Designing a minibinder against Deinococcus DinB

A tryptophan marks this site on DinB, a damage-inducible protein from Deinococcus, and shares it with hydrophobic side chains and a cluster of histidines. All structures and binding effects here are computed, not measured at the bench.

Target sequence: MTIATETRTQPLSELLFSDLDQEFATTRKFLELIPMEQADFKPHEKSFSLLHLANHLAGFPTWGLETLKLDVIDFQEQGEPPKPLTTREELLELFDRSLAEFKETLKQSSDEHLNFVWTMKSGDQVFLHHPRWQVLRTGIISHMVHHRAQLGVYLRLLGVPVPQSYGPTADHP

Starting binder, 65 residues: MSFSYALAMFFLELLAHGGGSEEMVKAVREFLRKKGIDADELSDEDAMKKAAEVIEEEMKERRKQ

Modelled complex:
């Protein structure tokens, strides 16, 4: 009896996104702590308000999902802006629901779909033309981690204990 | 599958506040020049911010129609 051996290549959705569960779980810990009673707080006049930063951060799973579903973003073709969510419960509901759909859609995405060249433009001016997986890695996941770090500074300034991201903090040695 | 405004605003803020690749900055300067804006007098950061402002204003004008 000959045992068939096949070469297995891990799908790009698994290979390139092995950190996804942990990074989004960590982001959720930060969202759980947002003191929405201080939604107007800004560390500087030019900074996001806490309200805007919270909505921005809670929206990353939705933006990941839209990056999977669309091939092109054209700034000249969009609808109405969404209204900001004002409660922690609404932010978490959006985050959790959209994250579940994002993870499932990513799991079902073929290597061909993830290698497809994704476009950001305004009319005939292209600003970004990269493989979809690269847009997901940099524009969604790395960008979320960047804004999560910003939120950590807001939490510190507001006297809220800062969760661990990659190791101990002053609040969680 | 319609273009999401929230996703557009997300990438617009990336343009305004993130560092761009040399190719992205080049595209931004080309965009500004087509709009009649002297992009060569702007730093890379100011060019990115100006392009985001122009794009945002154009998005707002289209909603009025």

The binder's first helix lies against target Trp63, Phe75 and His143, its second against the strand bearing Gln125 and Phe127, and its third against Phe75 and Gln76. Every swap is in the binder, and the contact partners named belong to the target.

1. Binding is modelled for E30Y, F31Y and R62A, which together hurt it badly. Originally, Glu30 and Phe31 in helix 2 rest on the target strand, and Arg62 in helix 3 hydrogen-bonds to the Gln76 backbone. The variant cannot be placed reliably, so its contacts offer no explanation.

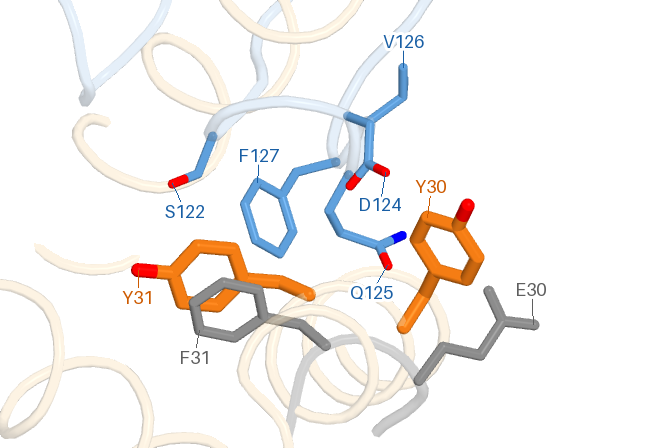
E30Y and F31Y overlaid on the earlier pose near target Gln125 and Phe127, with old side chains gray, new ones orange and target residues blue. Dashes in these pictures mark polar contacts in a single prediction; the discussion ignores those that don't recur across predictions.

2. The prediction for S4K, M24V and K34Q is impaired binding. Lys4, in the opening loop, leans on Leu70, while position 24 stays marginal. Gln34 gives up the lysine's hydrogen bond to Gln125, a possible cause.

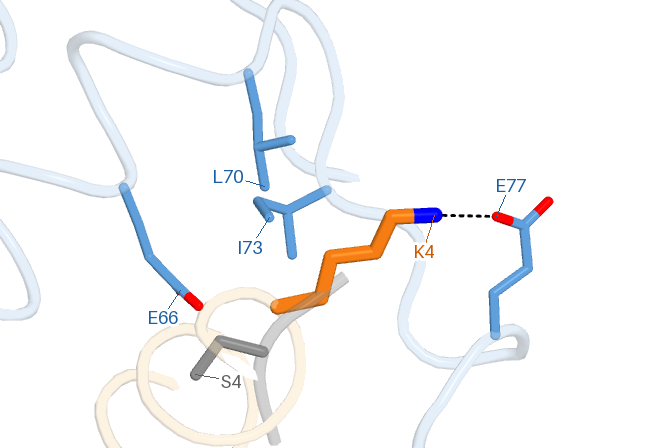
S4K near target Glu66, Leu70 and Ile73.

3. Within the binder, F10G, L14D and G19E increase predicted affinity. Gly10 surrenders extensive packing around target Trp63, and the pose shifts. Where Leu14 only rested on His143, Asp14 hydrogen-bonds to His56, His143 and His147, and previously idle loop position 19 bonds to His146 and Gln150. Carboxylates appear to suit this polar cluster, though no swap is tested alone. All three are carried forward.

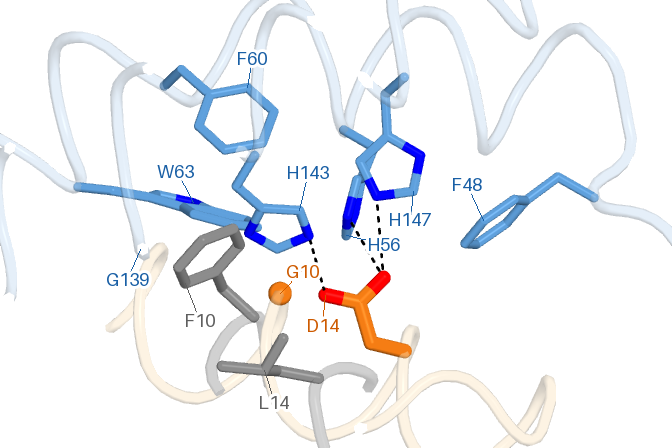
F10G and L14D near target His56, Trp63, His143 and His147.

4. The binder carrying F3L, E30S and E45A is predicted to underperform the best design so far. Ser30 keeps the hydrogen bond to Gln125, but Leu3 loses the ring's packing on Glu66, Lys69 and Leu70, and Ala45 loses a salt bridge to Lys46. Either loss could matter.

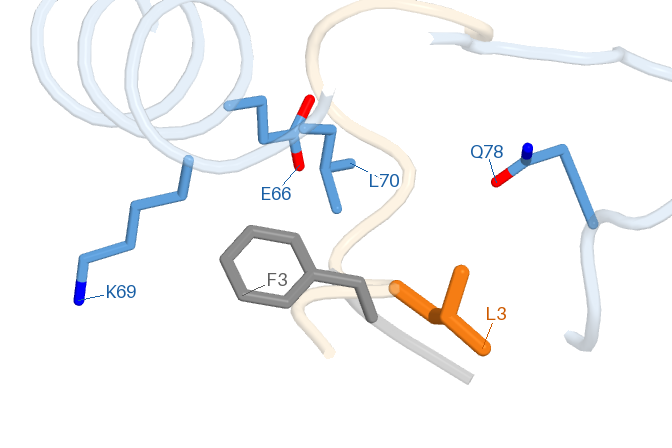
F3L near target Glu66, Lys69 and Leu70.

5. When F3M and F11W are applied, predicted binding stays about the same. Met3 trades side-chain packing for a backbone hydrogen bond with Gly79. In helix 1, Trp11 keeps Met120 but leaves Phe75 and Phe127. Gains and losses may cancel, and neither swap is kept.

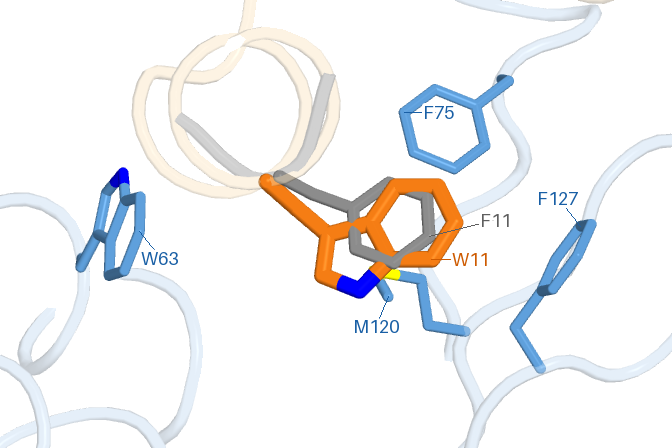
F11W near target Phe75, Met120 and Phe127.

6. With F3Y, F11W and E30I, computed binding is greatly diminished. Tyr3 leaves the patch around Leu70, Ile30 cannot make the glutamate's hydrogen bond to Gln125, Trp11 loses Phe127, and the pose shifts. Since variant 5 tolerates Trp11, suspicion falls on the other swaps or the combination.

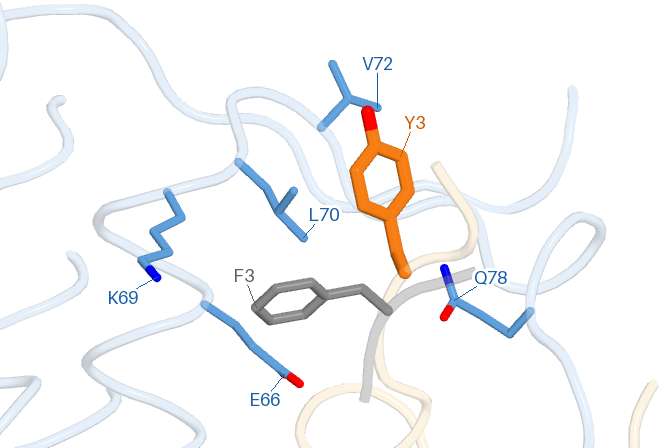
F3Y near target Lys69, Leu70 and Gln78.

7. Binding is modelled for I55M, E58Q and R62D, all in helix 3, which hurt it. Met55 retains Phe75 and Phe127, but Gln58 stops hydrogen-bonding to Gln76, and the short Asp62 hardly reaches it. A looser hold on this target glutamine may be responsible.

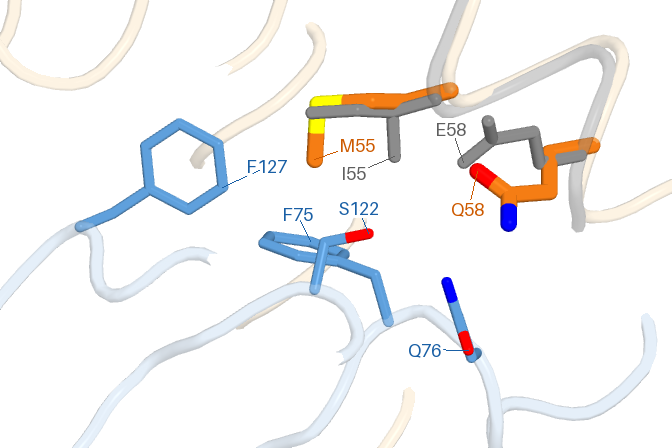
I55M and E58Q near target Phe75, Gln76 and Phe127.

8. The prediction for M1S and L7F is improved binding. Position 1 makes no lasting contact either way. In helix 1, Leu7 already touches Trp63 and Trp118, and Phe7 also reaches Met120, Val135 and Ile140. The larger ring probably fills this hydrophobic pocket better. Both swaps are carried forward.

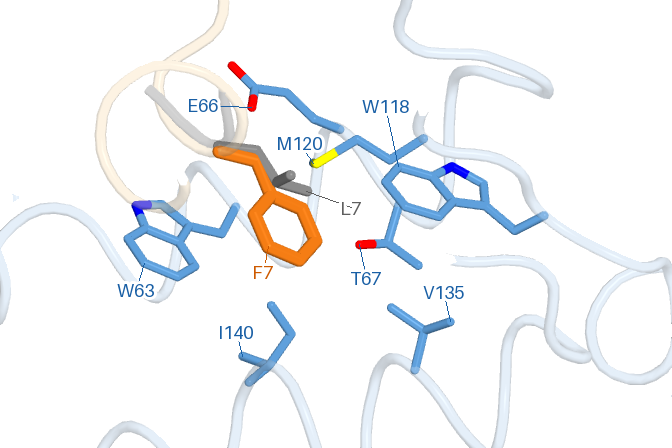
L7F among target Trp63, Trp118, Met120, Val135 and Ile140.

9. Within the binder, F31E and R62S decrease predicted affinity. Ser62 replaces packing on Gln76 with a hydrogen bond. Glu31 still lies on Gln125 and Phe127, but a charge is probably a poor substitute for a ring against that aromatic surface. Binder Lys34 also loses its bond to the Asp124 backbone.

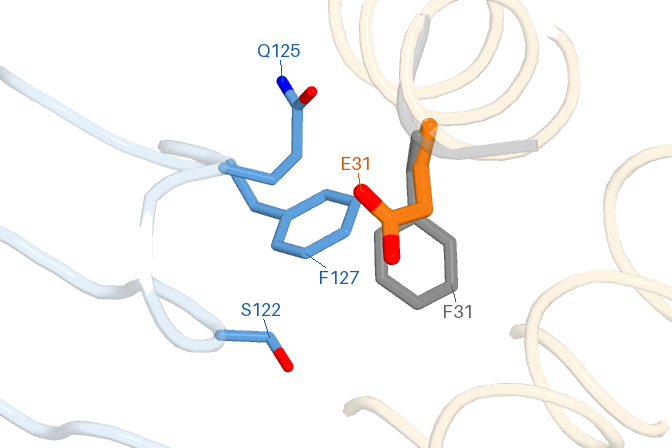
F31E near target Ser122, Gln125 and Phe127.

10. The binder carrying F7L, F31K and E58S is predicted to fall far below the best design so far. Leu7 reaches less of the pocket, Lys31 exchanges Phe127 packing for a bond to Ser122, and Ser58 loses the bond to Gln76. Each helix gives something up, so the cost may be cumulative.

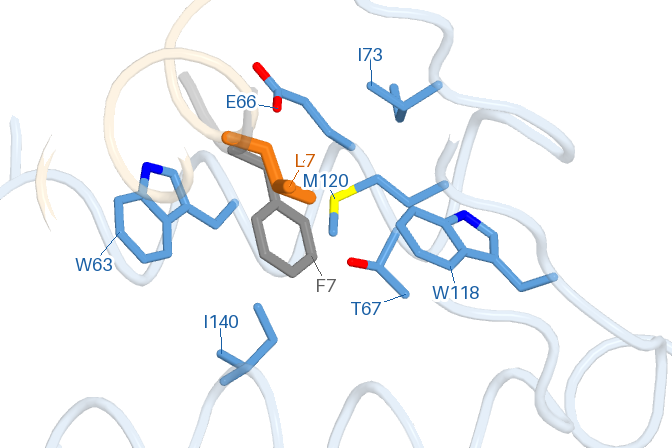
F7L near target Trp63, Trp118 and Ile140.

11. When F7L, D14L and E58D are applied, binding is expected to weaken sharply. Leu7 loses Val135 and Ile140, and Asp58 falls short of bonding to Gln76. Leu14 touches His143, but its hydrocarbon side chain cannot hydrogen-bond to the histidines, which likely adds to the damage.

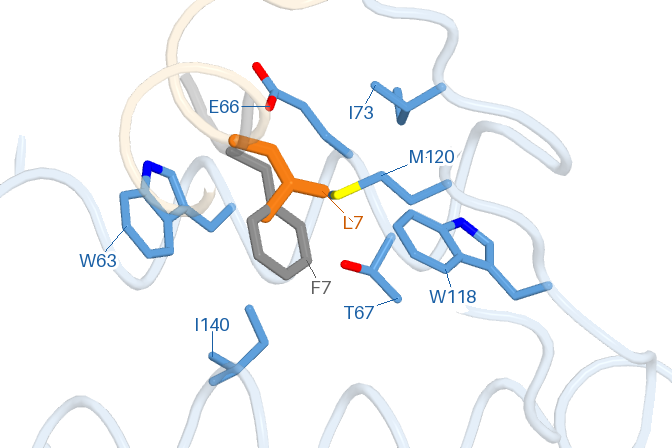
F7L beside target Trp63, Met120 and Ile140.

12. With A8L, V28T and K49R, computed binding is diminished. Leu8 adds Pro81 to its partners Phe75 and Gln78, but its bulk may displace binder Phe7, which loses Val135 and a backbone bond to Glu66. The more polar Thr28 slips from Phe127, while position 49 stays peripheral.

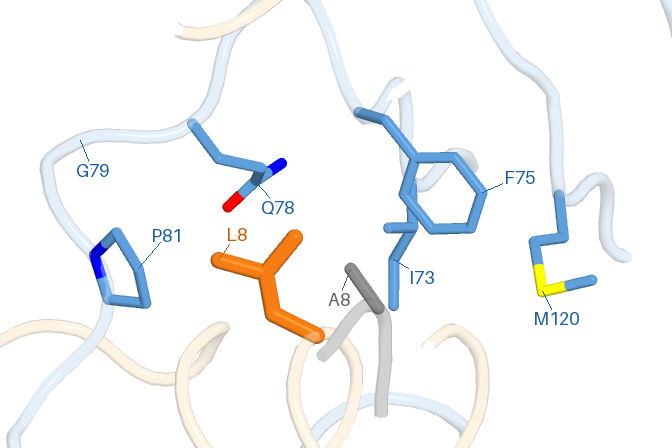
A8L near target Phe75, Gln78 and Pro81.

13. Binding is modelled for S4I, E19L and K34Y, which hurt it severely. Hydrogen bonds disappear from Ser4 to the Gly79 and Glu80 backbone, from Glu19 to His146 and Gln150, and from Lys34 to Asp124 and Gln125. New contacts, including Ile4 against Leu70 and Ile73, apparently cannot compensate.

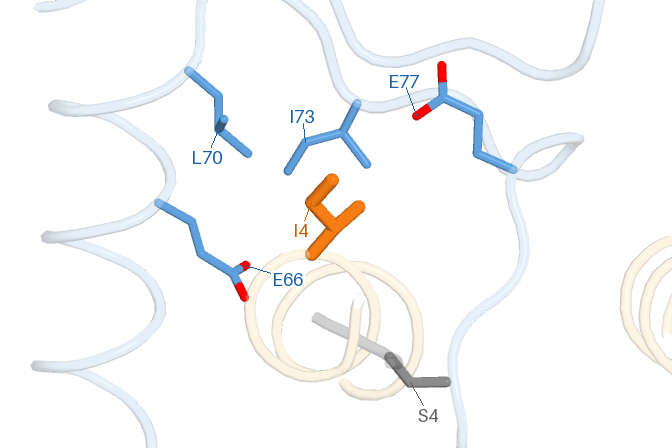
S4I near target Glu66, Leu70 and Ile73, with the old binder overlaid on the new pose.

14. The prediction for F7V, F11M and I55F is impaired binding. The small Val7 keeps Trp63 but loses Trp118, Met120, Val135 and Ile140, and Met11 loses Phe127. Phe55 adds contact with Ser122, seemingly too little to offset removing two rings from helix 1.

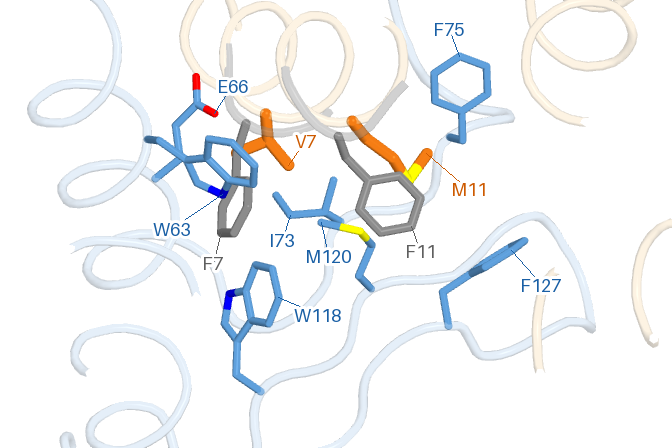
F7V and F11M near target Trp63, Phe75, Trp118 and Phe127.

15. Within the binder, F7L, L12I and I55W greatly decrease predicted affinity. Leu7 again reaches less of the pocket, and both Ile12 and binder Met59 lose Phe75. Trp55 gains a hydrogen bond to Ser122, though its size may disturb nearby packing.

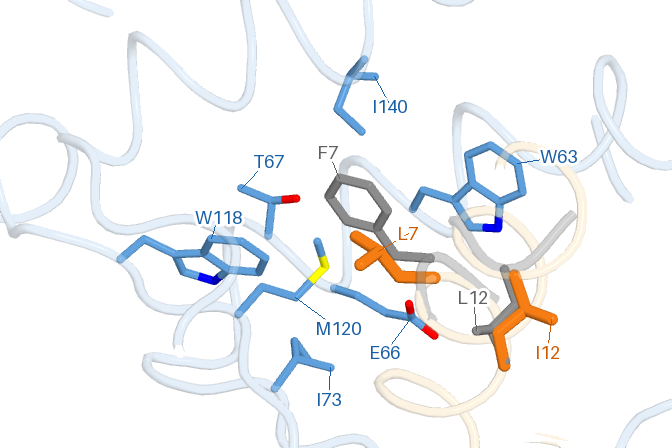
F7L and L12I, with target Trp63, Trp118 and Met120.

16. The binder carrying M24Q, E30Q and R63A is predicted to outperform the best design so far. Gln24 keeps Leu128 but leaves Phe127, and Gln30 turns packing on Gln125 into a hydrogen bond. Ala63 gives up a Glu80 salt bridge and a Gly79 bond, while binder Arg62 gains bonds to the Phe75 and Gln78 backbone. The new bonds may outweigh the old, and all three swaps are kept.

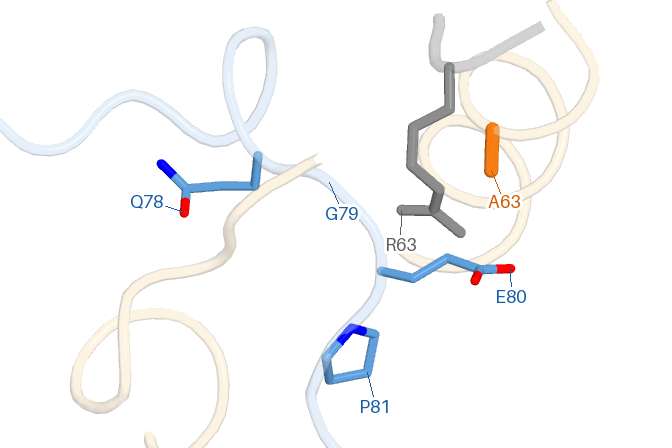
R63A near target Gln78, Gly79 and Glu80.

17. When S4L, F31S and E45Y are applied, binding is expected to weaken greatly. Leu4 abandons the serine's bonds to Gly79 and Glu80 for contacts with Glu66 and Leu70. Ser31 offers Phe127 much less surface than a ring, and Tyr45 reduces the Lys46 salt bridge to packing. All three plausibly contribute.

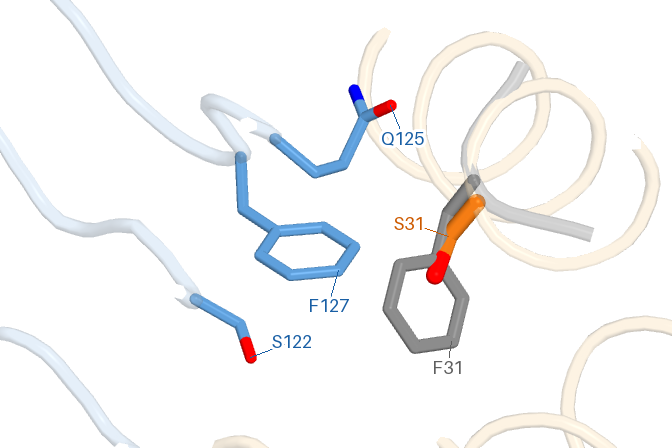
F31S near target Ser122, Gln125 and Phe127.

The best design overall is variant 16, predicted to bind far better than the start, with a confidently modelled interface. It carries M1S, L7F, F10G, L14D, G19E, M24Q, E30Q and R63A.

Final sequence: SSFSYAFAMGFLEDLAHGEGSEEQVKAVRQFLRKKGIDADELSDEDAMKKAAEVIEEEMKERAKQ

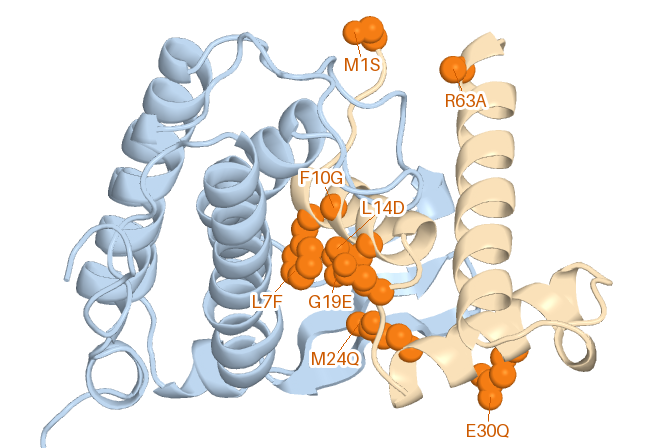
The final complex, with the target pale blue, the binder pale orange and side chains changed from the start as orange spheres.

Because swaps always come in groups, the preferences at single positions are inferences. The predictions favor two kinds of anchor. One is an aromatic ring at binder position 7, filling the pocket of target Trp63, Trp118, Met120, Val135 and Ile140. The other is a pair of carboxylates, binder Asp14 and Glu19, facing the histidine cluster and accompanied by glycine at position 10.

Around these, the predictions favor hydrophobic binder residues at 11, 12, 28, 31 and 55 to cover target Phe75 and Phe127, with a small alanine at 8. At the edges they favor hydrogen bonds from binder Ser4, Gln30, Lys34 and Arg62, a salt bridge from Glu45, and keeping Glu58. They disfavor shrinking Phe7, making position 31 polar or charged, and putting hydrocarbon side chains in place of the hydrogen-bonding ones at 4, 14 and 19.